Student: Which surface of Nickel-responsive regulator 1 does this minibinder cover?

Tutor: It pairs with the target's first strand and lays two helices between the target's helices and sheet. All structures and binding effects here are computed, not measured.

Student: The target's sequence is: MTIVSVSIPEEMVDEMDTIQKSMGFSGRSELIRAALRGLIADNREKNGISGEVNALIVATHDQSNEEAVTRLKHSFEDIVKTHLHNKLSRRSCAELFLVQGDGSKITSMASAFQKDEGMRSVKLVIV

The starting binder, our first baseline, is: GFVTITFDADDDGDAASPRQQRLALLMLFVASFLYSARDRGEITPEQYRENMAVVREFFRELAQ

Modelled complex:
Amino acid sequence: MTIVSVSIPEEMVDEMDTIQKSMGFSGRSELIRAALRGLIADNREKNGISGEVNALIVATHDQSNEEAVTRLKHSFEDIVKTHLHNKLSRRSCAELFLVQGDGSKITSMASAFQKDEGMRSVKLVIV
Amino acid sequence: GFVTITFDADDDGDAASPRQQRLALLMLFVASFLYSARDRGEITPEQYRENMAVVREFFRELAQ
Repeated sequence: MTIVSVSIPEEMVDEMDTIQKSMGFSGRSELIRAALRGLIADNREKNGISGEVNALIVATHDQSNEEAVTRLKHSFEDIVKTHLHNKLSRRSCAELFLVQGDGSKITSMASAFQKDEGMRSVKLVIV
Repeated sequence: GFVTITFDADDDGDAASPRQQRLALLMLFVASFLYSARDRGEITPEQYRENMAVVREFFRELAQ
């Protein structure tokens, strides 16, 4: 038995409760254990992405680079299920892409964003 | 304020599939990302609420 305690901002816990109910988890503990097991599994599977994959790509960029983002998104539109665009500041934007499809194409999308000179940060999280 | 959640990390009784485990991780990551962006002033509270609603709906559909 390993007892763990975590402190989480109250508003974030409220979001967690909404997520827990909508995804069918029985409670906060089950949700947290599931996420931790997912993190452990994700670390074991970093090598080689294949087959049908769901992923999150998060990219930050200067506001002046929005046209390049539009072109890059269009090149990969067949795997993009949801796209969220938000200003981070007067000069920076964040793009959140929820993608589903061939793993090699998802990796290609992340690489294409990473190679663009106007991108500040690009992260890929496999589901 | 903060909420403390205490749990047994060794509990094997959960029914979550590997896919559900990854979805839980991804959703919490996205929620944490949006929360931090608002907390730092990078997005407005309205932008936070709007994006969180879209994200919740997306993951609800994925979980089905």

Binder F58, in helix 2, touches target T82. Does F58W favour binding or disfavour it?

Tutor: Neither, the prediction suggests. Tryptophan finds no stable partner, so its extra surface seems to go unused. We keep the baseline.

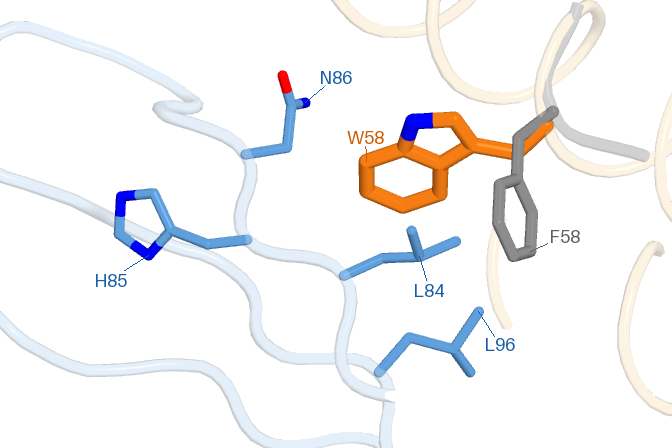
F58W near target L84, N86 and L96, with the old side chain gray, the new orange and target residues blue. Here and below, any dashes link polar atoms that lie close in one sampled model; the description keeps to bonds found in a majority of the models.

Student: Binder L23 rests against target M23, and loop residue I43 grazes target L88. Would L23A with I43K bind better or worse than the baseline?

Tutor: Worse, by prediction, with no reliable placement on the target. Lost hydrophobic contact or a charge beside leucine could be responsible; this step cannot separate them.

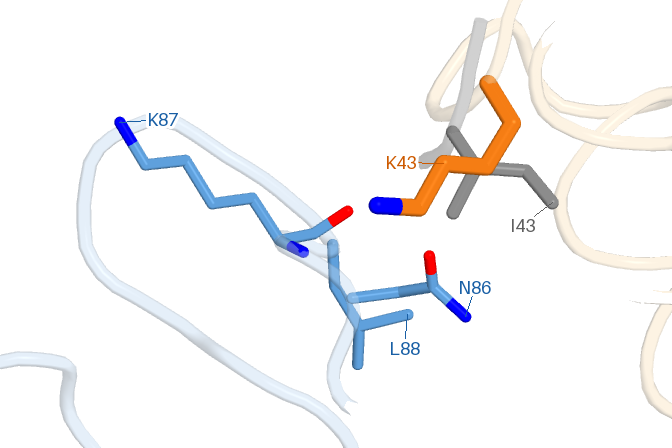
I43K near target N86, K87 and L88, overlaid on the earlier pose.

Student: Binder D8 and D10, around the strand's end, both touch target M1 and hydrogen-bond to T2. Does D8H with D10Y bind well enough to order?

Tutor: Predicted binding drops, and the pose becomes uncertain. Either ring might disturb the hydrogen bonds around these small aspartates.

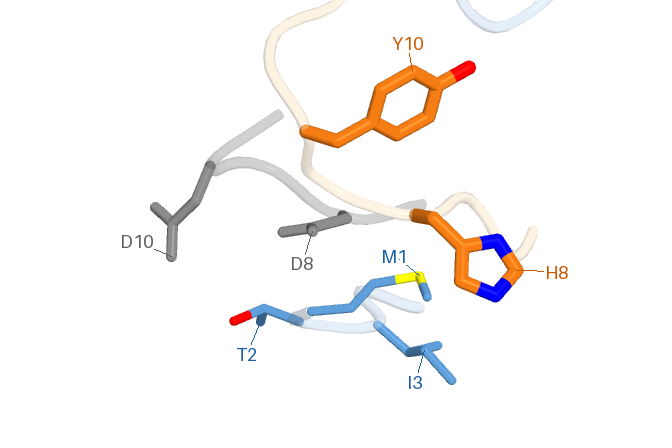
D8H and D10Y beside target M1, T2 and I3.

Student: Binder strand residue F2 lies against target S7, I8 and P9. Is it fair to say F2L outperforms the baseline?

Tutor: No, they are predicted to be on par. Leucine keeps only the P9 contact, suggesting the ring is dispensable. F2 stays.

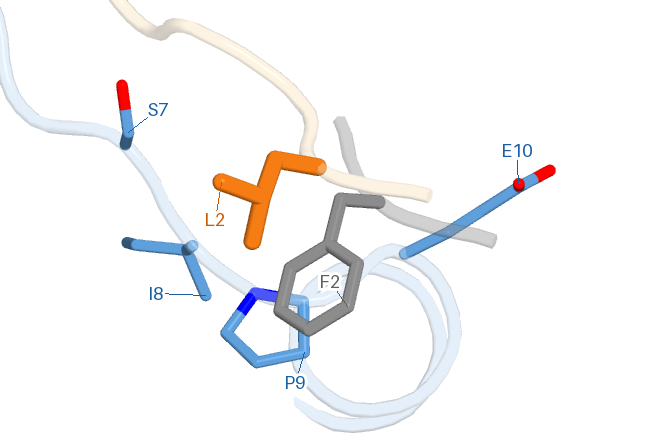
F2L beside target S7, I8 and P9.

Student: Q21, in binder helix 1, meets target A34 and R37. Can I order Q21A without losing binding?

Tutor: No, binding is expected to drop. No dependable pose emerges; alanine may be too short to support this end of the helix.

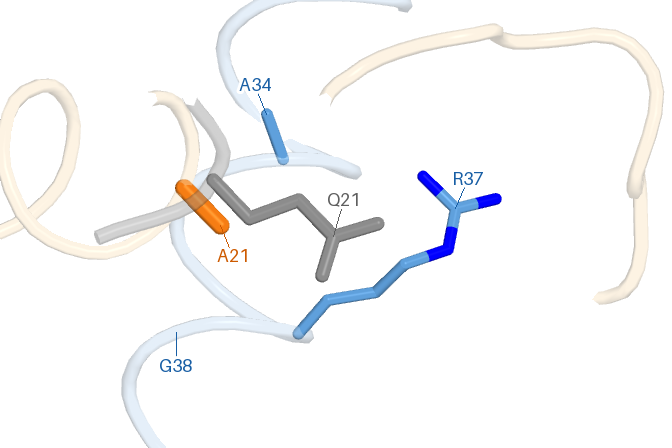
Q21A beside target A34, R37 and G38.

Student: I need something at least as good as the baseline. Does F2N, replacing that ring against target S7 to P9, clear the bar?

Tutor: Yes, it is a predicted match, though not adopted. Asparagine hydrogen-bonds to target S7 and touches I8. Backbone pairing probably matters more here than the side chain.

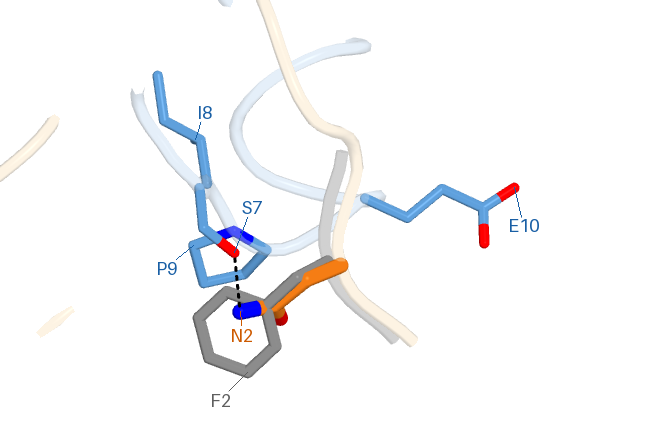
F2N beside target S7, I8 and P9.

Student: Binder loop residue D14 forms salt bridges with target R33 and R37, close to E30. Does D14L, with F2W beside target P9, favour binding?

Tutor: It is predicted to disfavour it, leaving no trustworthy pose. Since position 2 tolerates other mutations, I suspect the lost salt bridges, but tryptophan could contribute.

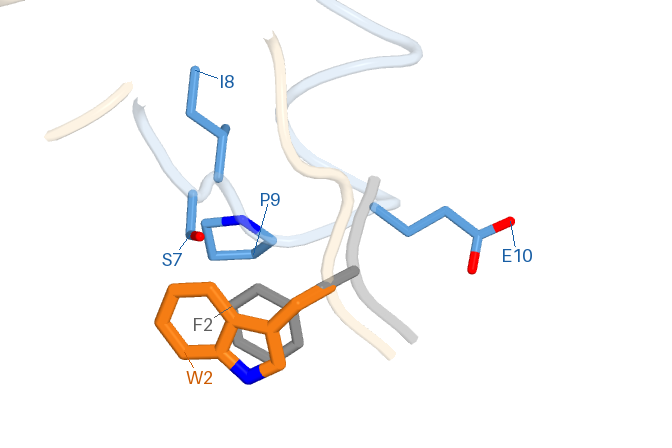
F2W beside target S7, I8 and P9.

Student: N51, in binder helix 2, hydrogen-bonds to target N86. Would N51D bind better or worse?

Tutor: About the same in the model, so N51 stays. The similarly shaped aspartate sits against N86 and retains a hydrogen bond, which may be all that is needed.

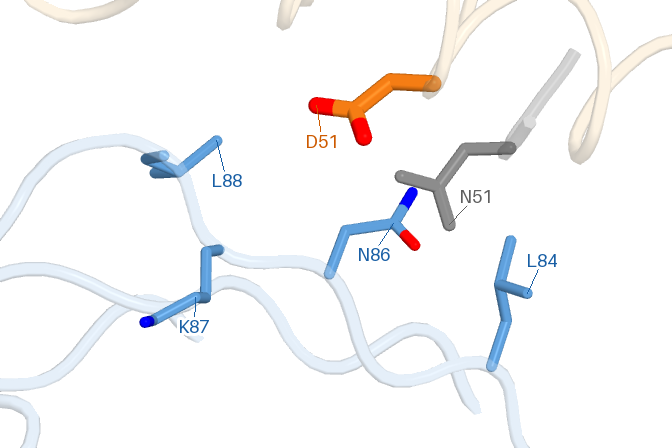
N51D near target L84, N86 and L88.

Student: In the binder's loop, A9 pairs its backbone with target T2, and D11 forms a salt bridge with target R33. Should I order A9Y with D11E?

Tutor: Predicted binding is about the same, so neither is carried forward. Both interactions survive, and tyrosine reaches target L36 without evident benefit.

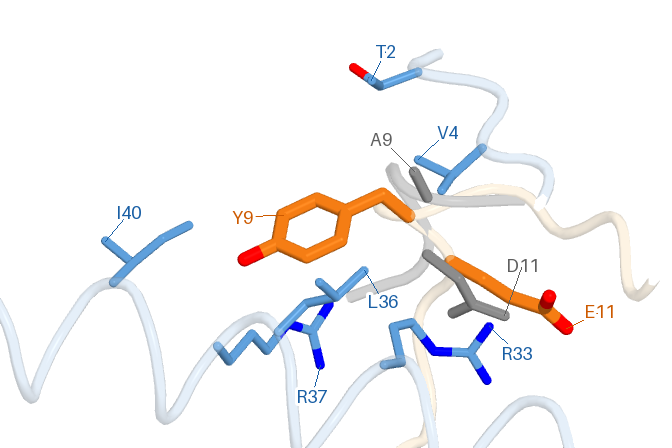
A9Y and D11E near target T2, R33, L36 and R37.

Student: Binder A16 skims target F25, E30 and A34 from the loop, while binder M27 contacts target I19. Does A16L with M27V outperform the baseline?

Tutor: No, it is predicted to underperform, and its placement is unclear. Leucine might crowd the loop, or the shorter, branched valine might suit helix 1 poorly.

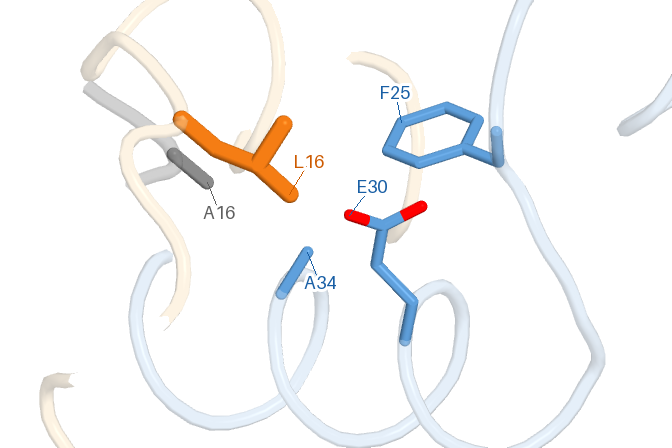
A16L near target F25, E30 and A34.

Student: L25, in binder helix 1, presses against target A35 and L39. Can I order L25A without worry?

Tutor: Yes, binding is expected to improve, making this the new baseline. Alanine meets target A35 and G38, while binder F33 gains target A94 and binder Y35 gains target M12. A smaller side chain may let the helix settle closer.

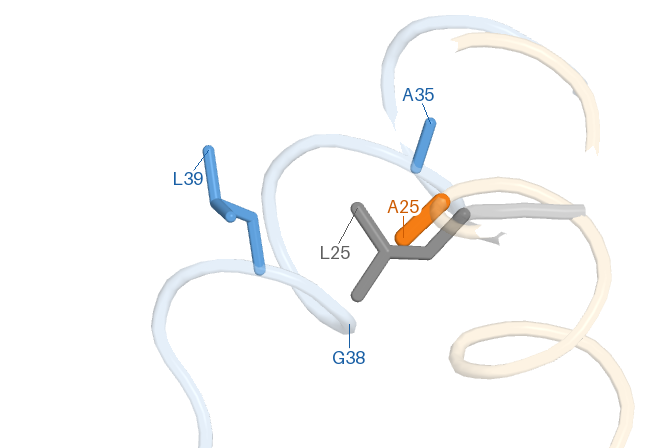
L25A beside target A35, G38 and L39.

Student: Binder F58 now touches target L98. Does F58W at least equal this baseline?

Tutor: Yes, the prediction puts it ahead, and we keep it. Tryptophan contacts target L84 and L96, although binder V54 and R56 lose contacts. This mutation was neutral before, so L25A may have shifted the fit enough to use the larger ring.

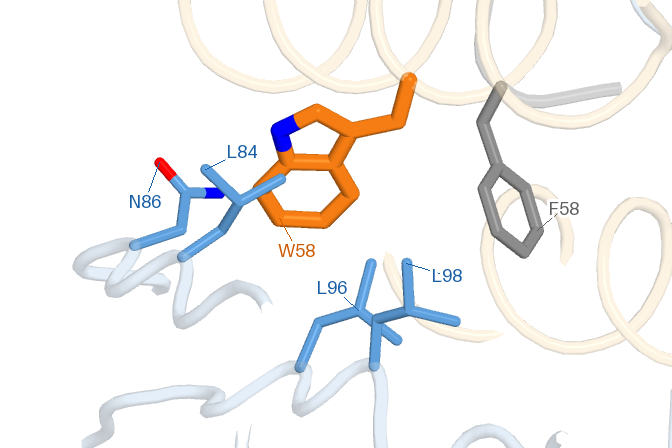
F58W among target L84, N86, L96 and L98.

Student: L26, in binder helix 1, leans on L56 and V125 in the target's sheet. Does L26G favour binding or disfavour it?

Tutor: It favours predicted binding and joins the baseline. Glycine only brushes target L56 and V127, but binder F29 gains target V125 and binder F33 gains target V58, while W58 loses its new contacts. Glycine usually destabilises helices; here, making room for neighbouring rings may outweigh that cost.

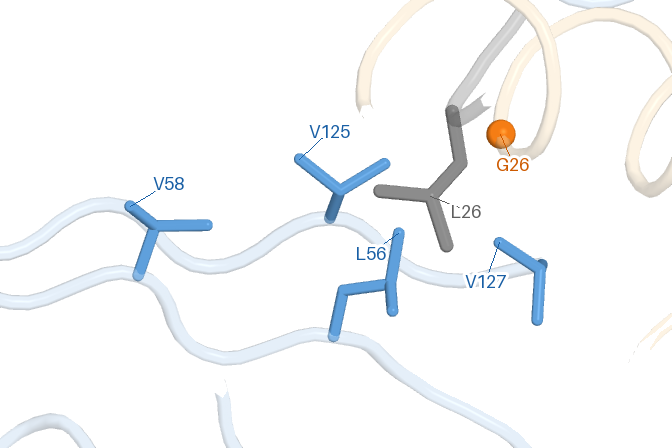
L26G near target L56, V58, V125 and V127.

Student: Binder A24, on the same helix, nestles against target F25, A34 and A35. Would A24L bind better or worse?

Tutor: Far worse, the prediction says. Leucine touches target F25, L31 and A35, but binder M27 loses target M23 and binder L28 loses target L31. It probably wedges apart helices that alanine lets fit snugly.

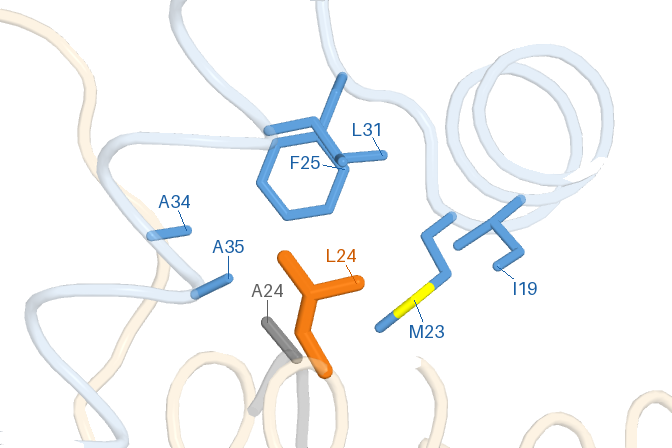
A24L among target F25, L31, A34 and A35.

Student: Binder loop residue E42 touches target L88. Is E42N worth ordering?

Tutor: Expect about the same binding, so E42 stays. Asparagine keeps that contact and hydrogen-bonds to the L88 backbone, perhaps merely replacing a bond to water.

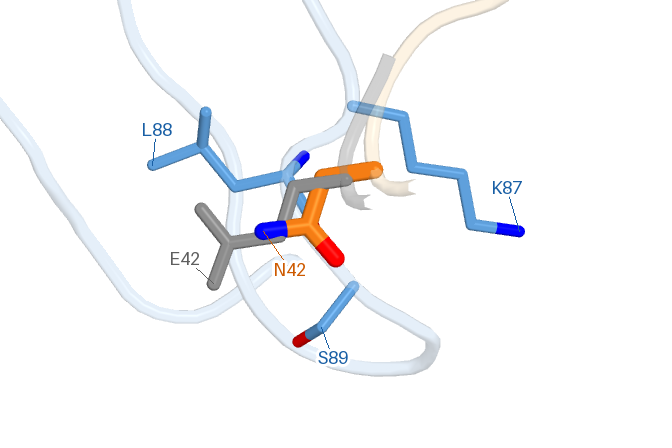
E42N beside target K87, L88 and S89.

Student: Does D14Y alone, replacing the binder aspartate that bridges target R33 and R37 near E30, outperform the baseline?

Tutor: No, its computed binding is weaker. Tyrosine only grazes E30, and both salt bridges vanish. Attraction to the arginines apparently outweighs repulsion from the glutamate.

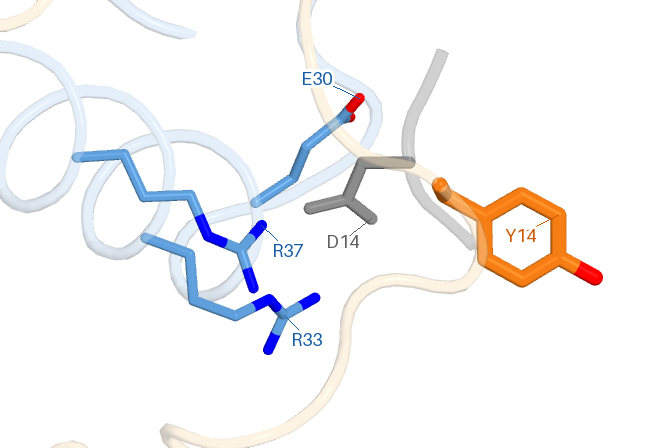
D14Y near target E30, R33 and R37.

Student: A31, in binder helix 1, lightly touches target M12 and I19. Can I order A31E without losing binding?

Tutor: No, the model predicts a drop. Glutamate lies against M12, and binder L28 shifts from target L31 to M16. A longer, charged side chain probably suits this hydrophobic patch poorly.

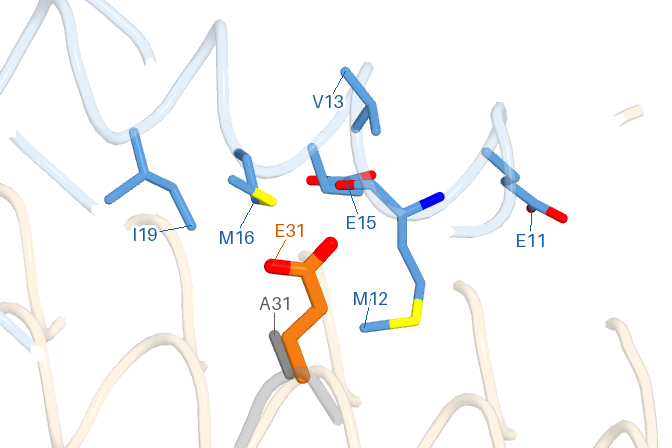
A31E near target M12, E15, M16 and I19.

Student: Binder A37 has no steady partner, while R56 in helix 2 forms a salt bridge with target E15 and touches T18 and I19. Does A37L with R56Y clear the baseline's bar?

Tutor: Yes, it is predicted to surpass it by far, and both are kept. Leucine reaches target L88. Tyrosine hydrogen-bonds to target E15 and lies along T18, I19 and S22, and binder Y48 also bonds to E15. Broader packing plausibly helps, but neither mutation can be credited alone.

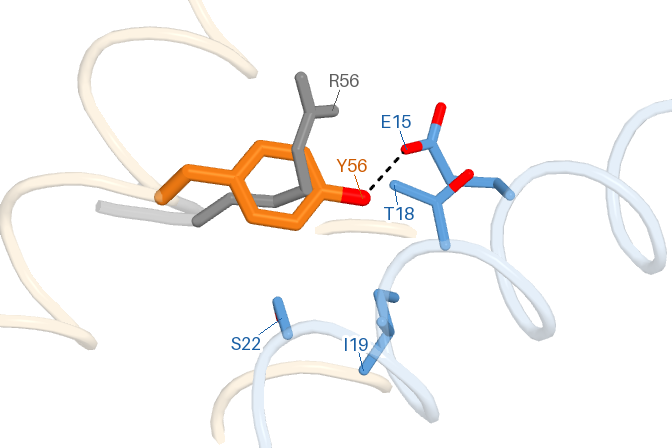
R56Y beside target E15, T18, I19 and S22.

Student: Which design ranks best overall?

Tutor: The one carrying L25A, L26G, A37L, R56Y and F58W. It has a confidently modelled interface and is predicted to bind far better than the start.

Its sequence is: GFVTITFDADDDGDAASPRQQRLAAGMLFVASFLYSLRDRGEITPEQYRENMAVVYEWFRELAQ

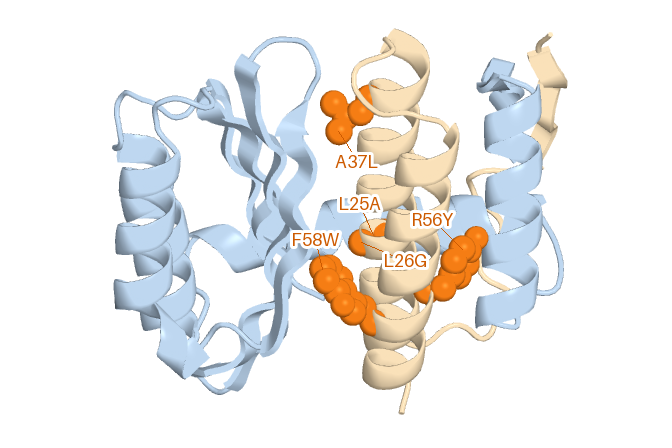
The final complex, with the target pale blue, the binder pale orange and side chains that differ from the start as orange spheres.

Student: What does this target want from a binder?

Tutor: The predictions favour a strand paired with the target's first strand through binder V3, I5, F7 and A9, with latitude at position 2. In the binder's following loop, keep acidic residues at 11 and 14 for target R33 and R37. Retain binder Q21, and avoid replacing D8 and D10 together with rings.

On binder helix 1, they favour small residues at 24, 25 and 26, apparently letting F29 and F33 reach the target's sheet. Avoid bulk at 24 above all, and glutamate at 31. Larger side chains fit elsewhere in the binder: tryptophan at 58 against the sheet once 25 is small, and leucine at 37 by target L88 together with tyrosine at 56 along the target helix bearing E15.